Interviewer: What chemical problem does this site pose?

Designer: The target, the Gll3466 protein from the Terrabacteria group, presents a face of strands where greasy side chains lie among charged ones. A helical minibinder has to cover the former without burying the latter unpaired. Every structure here is computed, and every verdict on binding is a prediction from a modeled interface, not a measurement.

Interviewer: The target's sequence is: MASPDENKAVVRRFYEEAYNQKREAVLDEIISPDYLDKGHNPPGQGIEGARQDLKGILAAFEPVHFAIEQLIAEGDTVAVRWTGSGVQVGEFGGMPATGQPVEFSGMSFYRLADGKLVETRNAVNL

The 84-residue binder starts as: MSSESDRAYEELSEFLEEFAERLREFSENHQNHRYLQMNANYLLGIAEEYLDFLKRSPKPSPERLEFFEIAMDELEEAEKFLSR

In the first round, binder Leu43 goes to Ala and Glu63 to Arg. Weaker or stronger?

Designer: Predicted to be far weaker, so neither swap stays. Leu43, in helix 2, grazes target Met107 and Ala123, while Glu63, in helix 3, rests on target Ile72. The variant has no reliable placement, and either the lost bulk or the reversed charge could be responsible.

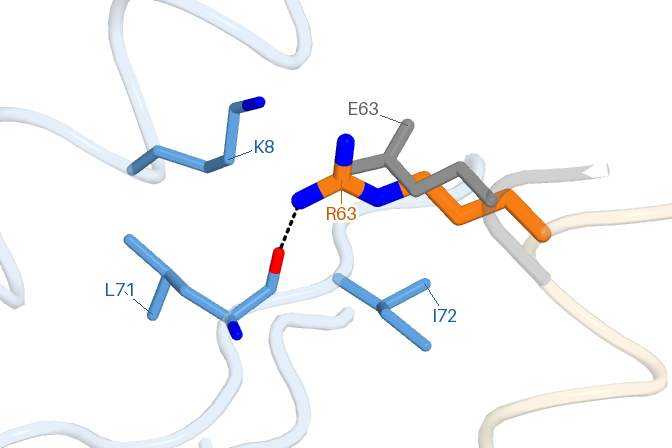
Glu63 to Arg near target Lys8, Leu71 and Ile72, with the old side chain gray, the new one orange and the target's residues blue. Each close-up shows one of several predicted models, with close polar atoms joined by dashes; only those that persist from model to model count as bonds in the text.

Interviewer: True or false: with Phe53 to Met, the binder binds about as well as before.

Designer: False; it is predicted to bind better, and becomes the best design so far. Both side chains, in helix 2, cover target Ile72, Ala73 and Phe109, but Met trades target Glu74 for Ala79. A flexible chain may fit this greasy patch better than a rigid ring. Binder Ser57 also gains a hydrogen bond to target Glu74.

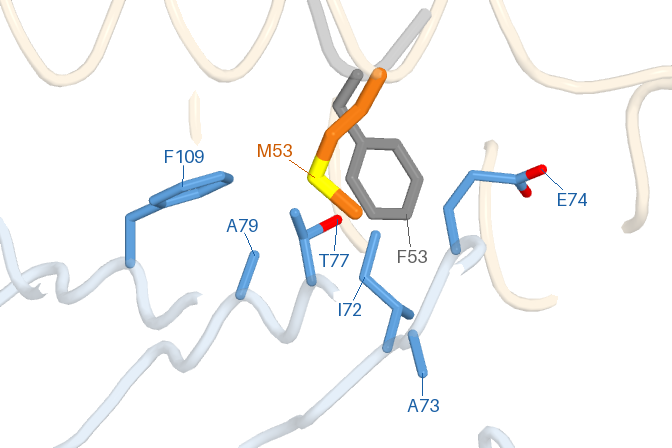
Phe53 to Met among target Ile72, Ala73, Glu74, Ala79 and Phe109.

Interviewer: Does Arg64 to Thr improve recognition of the target?

Designer: No, predicted recognition worsens sharply. From helix 3, Arg64 forms a salt bridge with target Glu74 and a hydrogen bond to the backbone of target Ala73. Thr gives up both, though it hydrogen-bonds to that glutamate. The binder shifts, and its Ile46 leaves target Ser108 and Arg121, so the damage may come from that wider movement.

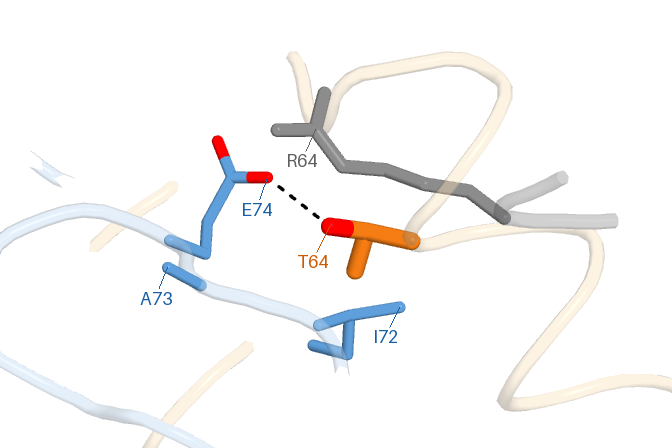
Arg64 to Thr beside target Ile72, Ala73 and Glu74.

Interviewer: Does Glu77 to Asp undermine what the best design so far does well?

Designer: No, it keeps pace in the prediction, but isn't adopted. Glu77, in helix 3, has no lasting contact, and Asp only brushes target Asn125. Shortening a peripheral acid seems to matter little.

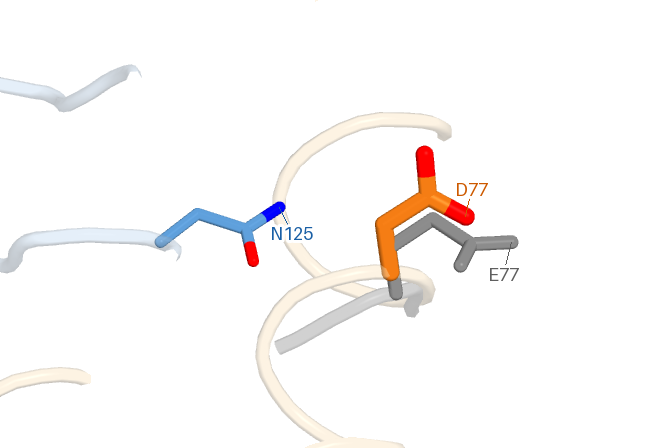
Glu77 to Asp near target Asn125.

Interviewer: What happens to binding with Phe67 to Leu and the binder's Glu74 to Met?

Designer: It is expected to fall steeply. Phe67 spreads from helix 3 across target Gln70, Ile72, Ala79, Val80 and Arg81, and binder Glu74 pairs with that arginine. The swaps remove a broad ring and a salt bridge together, and the model finds no convincing arrangement.

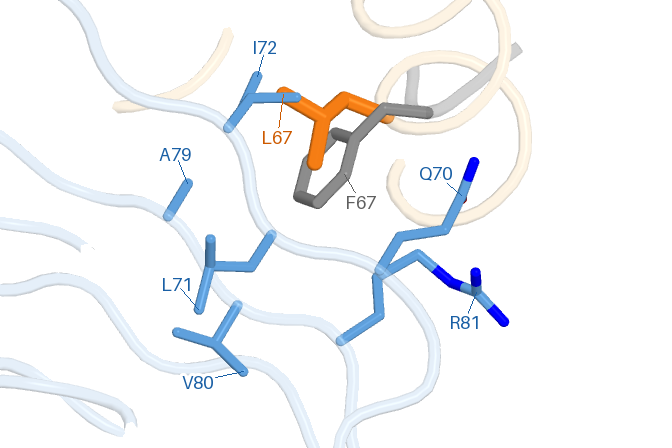
Phe67 to Leu, overlaid on the earlier pose, with target Gln70, Ile72, Ala79, Val80 and Arg81.

Interviewer: Tyr42 to Ala together with Arg64 to Thr: weaker or stronger?

Designer: Neither, by prediction, so the pair is set aside. In helix 2, Ala42 keeps Tyr's contact with target Ala123 but loses target Gly39. Thr64 now lies against target Ile72, and binder Arg56 gains a salt bridge with target Asp76. Ala42 evidently offsets the cost of Thr64, though the contacts don't settle how.

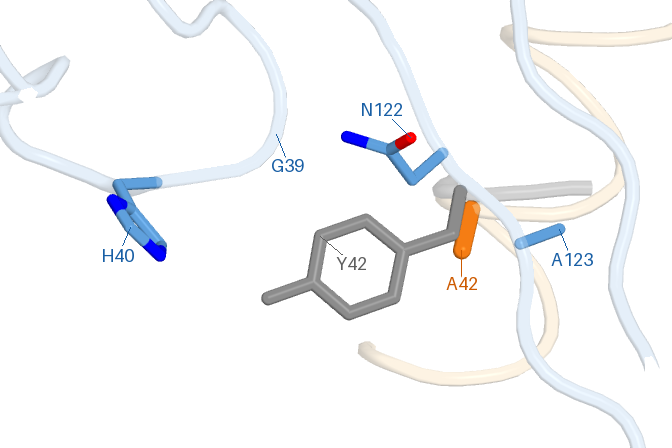
Tyr42 to Ala near target Gly39, His40, Asn122 and Ala123.

Interviewer: True or false: Ile46 to Glu with Ala71 to Arg binds about as well as the best design so far.

Designer: False; predicted binding is much worse, with no dependable docking. Ile46, in helix 2, nestles against target Met107, Ser108, Arg121 and Asn122, where an acid could be costly to bury. Ala71, in helix 3, skims target Arg81 and Met107, where Arg could bring crowding and repulsion. Either might suffice.

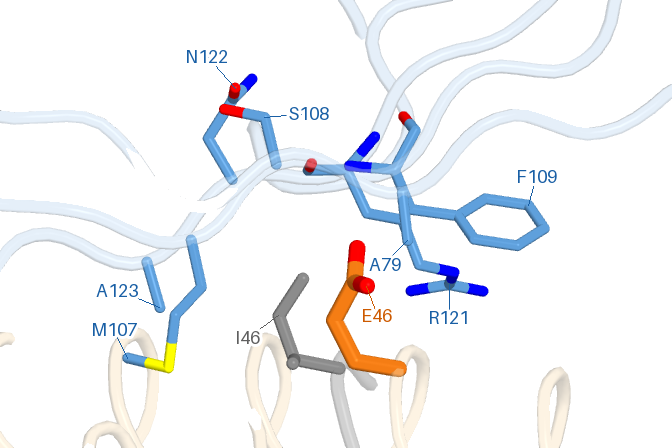
Ile46 to Glu, overlaid on the earlier pose, with target Met107, Ser108, Arg121 and Asn122.

Interviewer: Do Glu18 to Gly and Asn39 to His improve recognition?

Designer: Yes, modeled recognition improves, and both carry forward. Position 18, in helix 1, stays clear of the target, while His39, in helix 2, makes a faint new contact with target Val124. Binder Tyr50 gains packing against target Ala79, and binder Ala78 against target Asn125. These small changes don't clearly explain the gain or assign it to either swap.

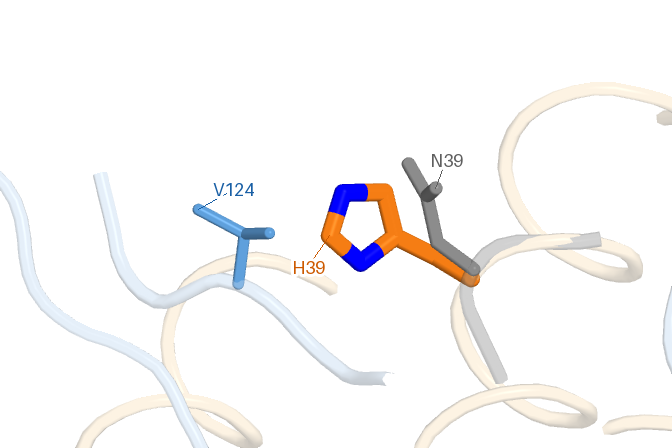
Asn39 to His near target Val124.

Interviewer: Does the binder's Glu74 to Asp undermine the best design so far?

Designer: No, it is predicted to hold level, and Glu stays. Asp no longer lies along target Arg81, but keeps the salt bridge to it and the contact with target Met107. Charge appears to matter more than length here.

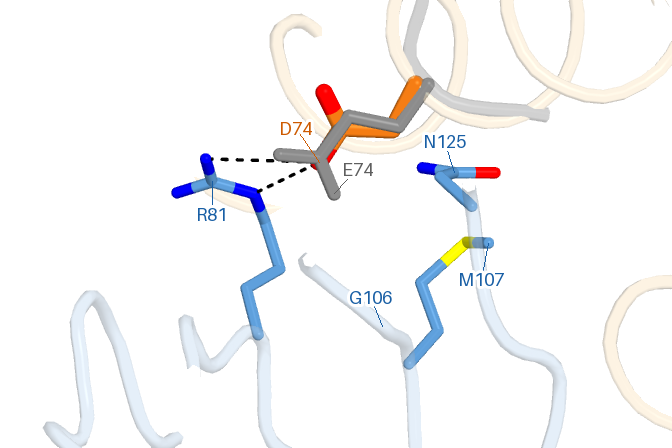
Binder Glu74 to Asp near target Arg81, Met107 and Asn125.

Interviewer: What happens to binding with Tyr35 to Phe and Phe67 to Ala?

Designer: It likely drops a long way, and the modeled placement becomes unreliable. Tyr35, in helix 2, has no regular contact with the target, so suspicion falls on losing the Phe67 ring, although the pair can't prove it.

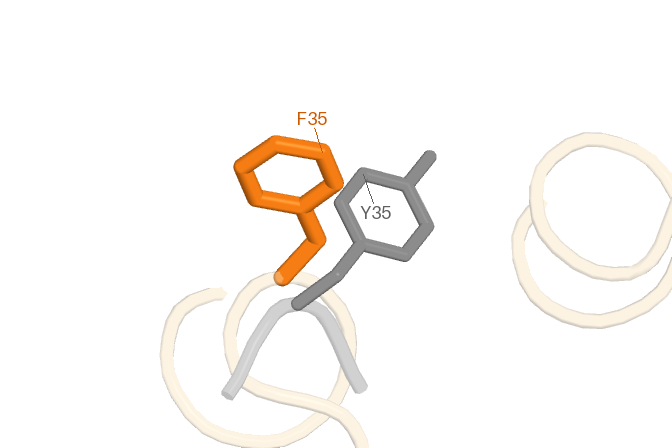
Tyr35 to Phe, overlaid on the earlier pose, with no target residue close enough to draw.

Interviewer: Glu63 to Gly: weaker or stronger?

Designer: Far weaker in the prediction, with no settled position on the target. Gly removes the side chain resting on target Ile72 and may loosen helix 3. That modest contact hardly explains so large a loss, but this swap alone shows that the position is sensitive.

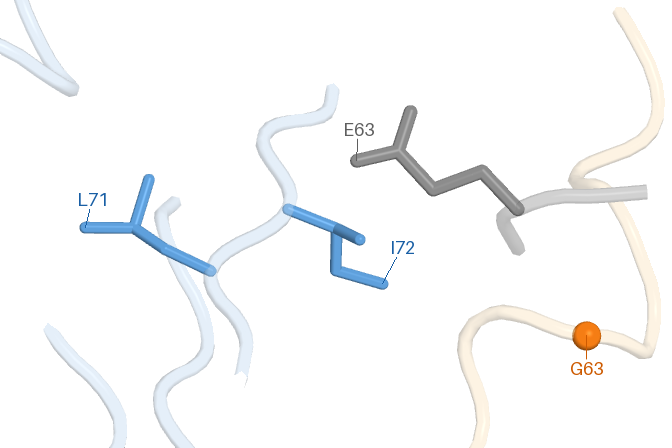
Glu63 to Gly, overlaid on the earlier pose, with target Leu71 and Ile72.

Interviewer: True or false: Tyr50 to Met binds about as well as the best design so far.

Designer: False; it is predicted to bind worse. From helix 2, Tyr50 covers target Ala79 and Met107 and hydrogen-bonds to the backbone of target Val80 and Ser108. Met leans on target Phe109 instead. It is greasy enough, but has no hydroxyl to make those bonds, which probably accounts for the decline.

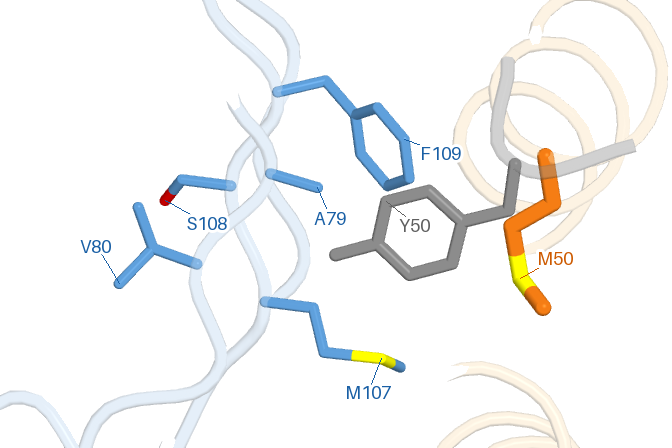
Tyr50 to Met among target Ala79, Val80, Met107, Ser108 and Phe109.

Interviewer: Does Tyr50 to Met improve recognition when paired with Phe67 to Ala?

Designer: No, computed recognition is far worse, and no trustworthy complex emerges. Met50 alone costs less, so stripping away the ring that spans target Ile72 to Arg81 appears to add substantial harm.

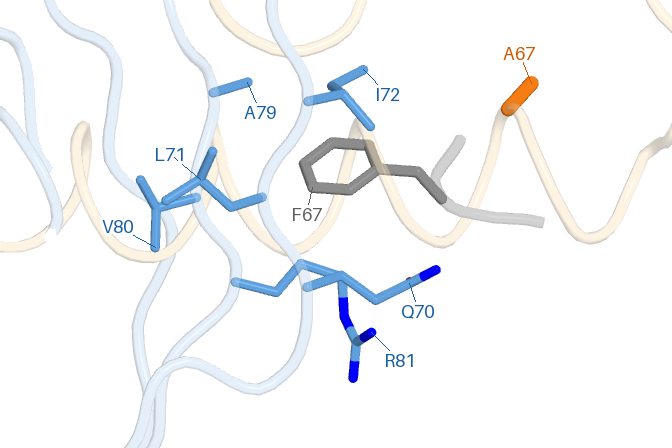
Phe67 to Ala, overlaid on the earlier pose, with target Gln70, Ile72, Ala79, Val80 and Arg81.

Interviewer: Do Tyr50 to Arg and Leu75 to Phe undermine the best design so far?

Designer: Yes, severely, according to the prediction, which leaves the docking uncertain. Arg would put a charge into Tyr50's largely greasy seat, while Phe could crowd the spot where Leu75, in helix 3, meets target Met107. Their effects can't be separated.

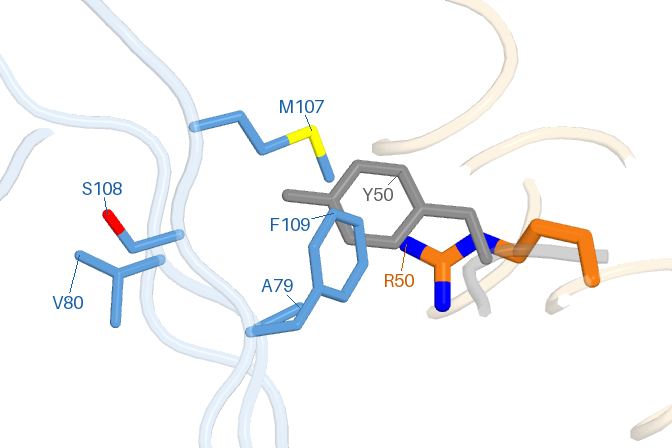
Tyr50 to Arg among target Ala79, Val80, Met107, Ser108 and Phe109.

Interviewer: What happens to binding with Gly45 to Leu and Phe67 to Leu?

Designer: It is expected to plunge, with no credible fit. Gly45, in helix 2, only just reaches target Arg121, so Leu may lack room. Every variant without Phe67 has fared this way, suggesting that the ring matters, though each carries a second swap.

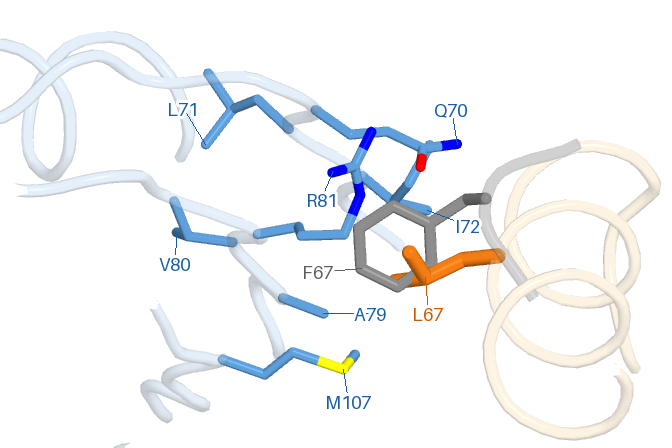
Phe67 to Leu among target Gln70, Ile72, Ala79, Arg81 and Met107.

Interviewer: Met53 to Leu with Glu63 to Ile: weaker or stronger?

Designer: Predicted to be much weaker, and the model can't place it with confidence. Branched Leu may fit target Ile72, Ala79 and Phe109 less well than Met. But replacing Glu63 has coincided with a large loss each time, so Leu may be blameless.

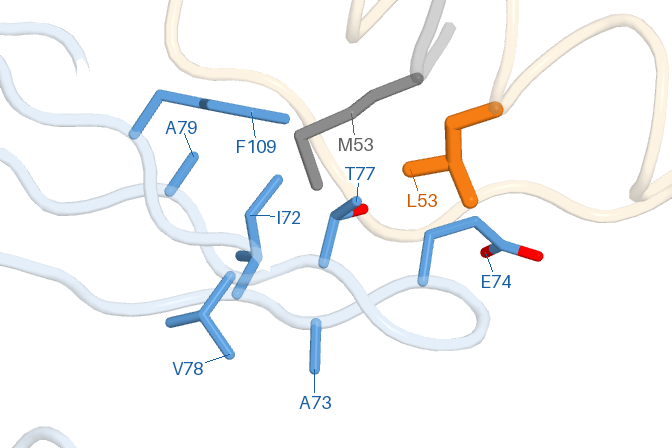
Met53 to Leu, overlaid on the earlier pose, with target Ile72, Ala79 and Phe109.

Interviewer: True or false: Tyr42 to Ala with Ile70 to Asn binds about as well as the best design so far.

Designer: False; it is predicted to bind better, and both swaps are kept. Ala42 again holds target Ala123 and lets go of target Gly39. Asn70, in helix 3, retains Ile's contact with target Arg81 and adds a hydrogen bond to target Gln70, so an amide plausibly suits this polar edge. Binder Met53 also reaches target Val78, and binder Glu74 bonds to target Ser105. The credit belongs to the pair.

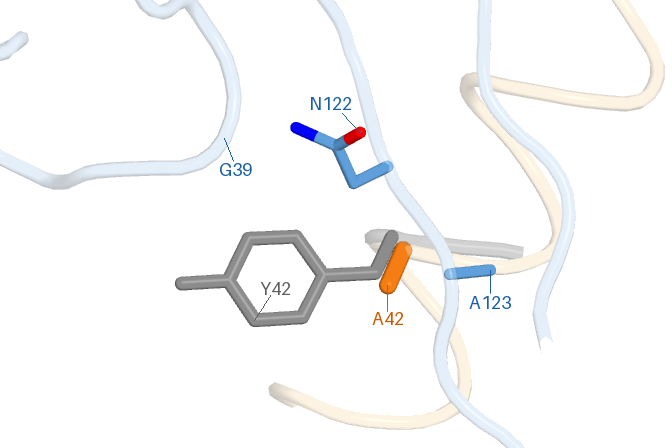
Tyr42 to Ala near target Gly39, Asn122 and Ala123.

Interviewer: Does Ser57 to Asn improve recognition?

Designer: No, predicted recognition is about the same, so Ser remains. This loop residue exchanges its hydrogen bond to target Glu74 for simple packing, suggesting that the bond is dispensable.

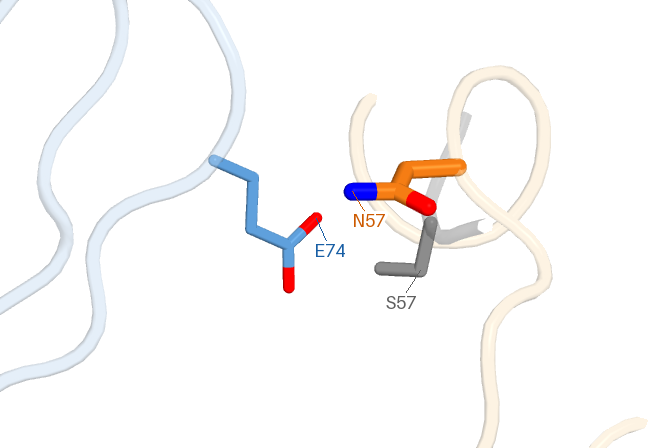
Ser57 to Asn beside target Glu74.

Interviewer: Which design comes out best overall?

Designer: The one carrying Glu18 to Gly, Asn39 to His, Tyr42 to Ala, Phe53 to Met and Ile70 to Asn. It is predicted to bind far better than the start, with a confidently modeled interface.

Its sequence is: MSSESDRAYEELSEFLEGFAERLREFSENHQNHRYLQMHANALLGIAEEYLDMLKRSPKPSPERLEFFENAMDELEEAEKFLSR

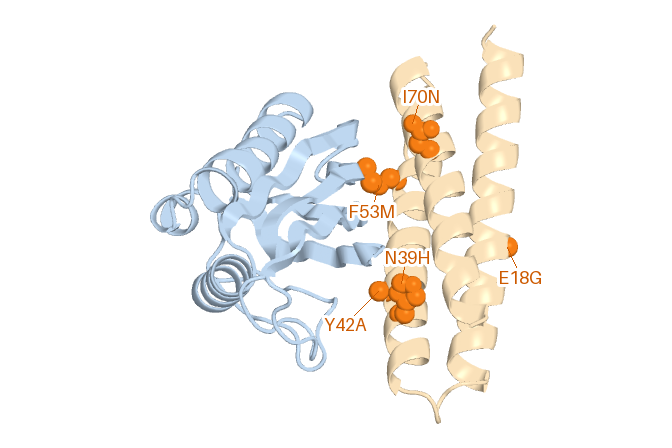
The whole final complex, with the target pale blue, the binder pale orange and the side chains that differ from the start as orange spheres.

Interviewer: So what does this target want from a binder?

Designer: The predictions favor a greasy center made of binder Ile46, Met53, Phe67 and Leu75, covering target Ile72, Ala79, Met107 and Phe109, with binder Tyr50 adding both a ring and hydrogen bonds to the target's backbone.

Around it, they favor complementary charges: binder Glu49 facing target Arg121, binder Arg64 facing target Glu74, and either acid at binder position 74 facing target Arg81. Binder Glu63 is worth keeping, and in the final model it pairs with target Lys8. At the edges, a small Ala42 and a polar Asn70 are favored together, while binder positions 57 and 77 tolerate conservative swaps.

They disfavor replacing Tyr50 or Glu63 and, on the less certain evidence of paired swaps, shrinking Phe67, putting charge into the center, or adding bulk at binder positions 45, 71 and 75.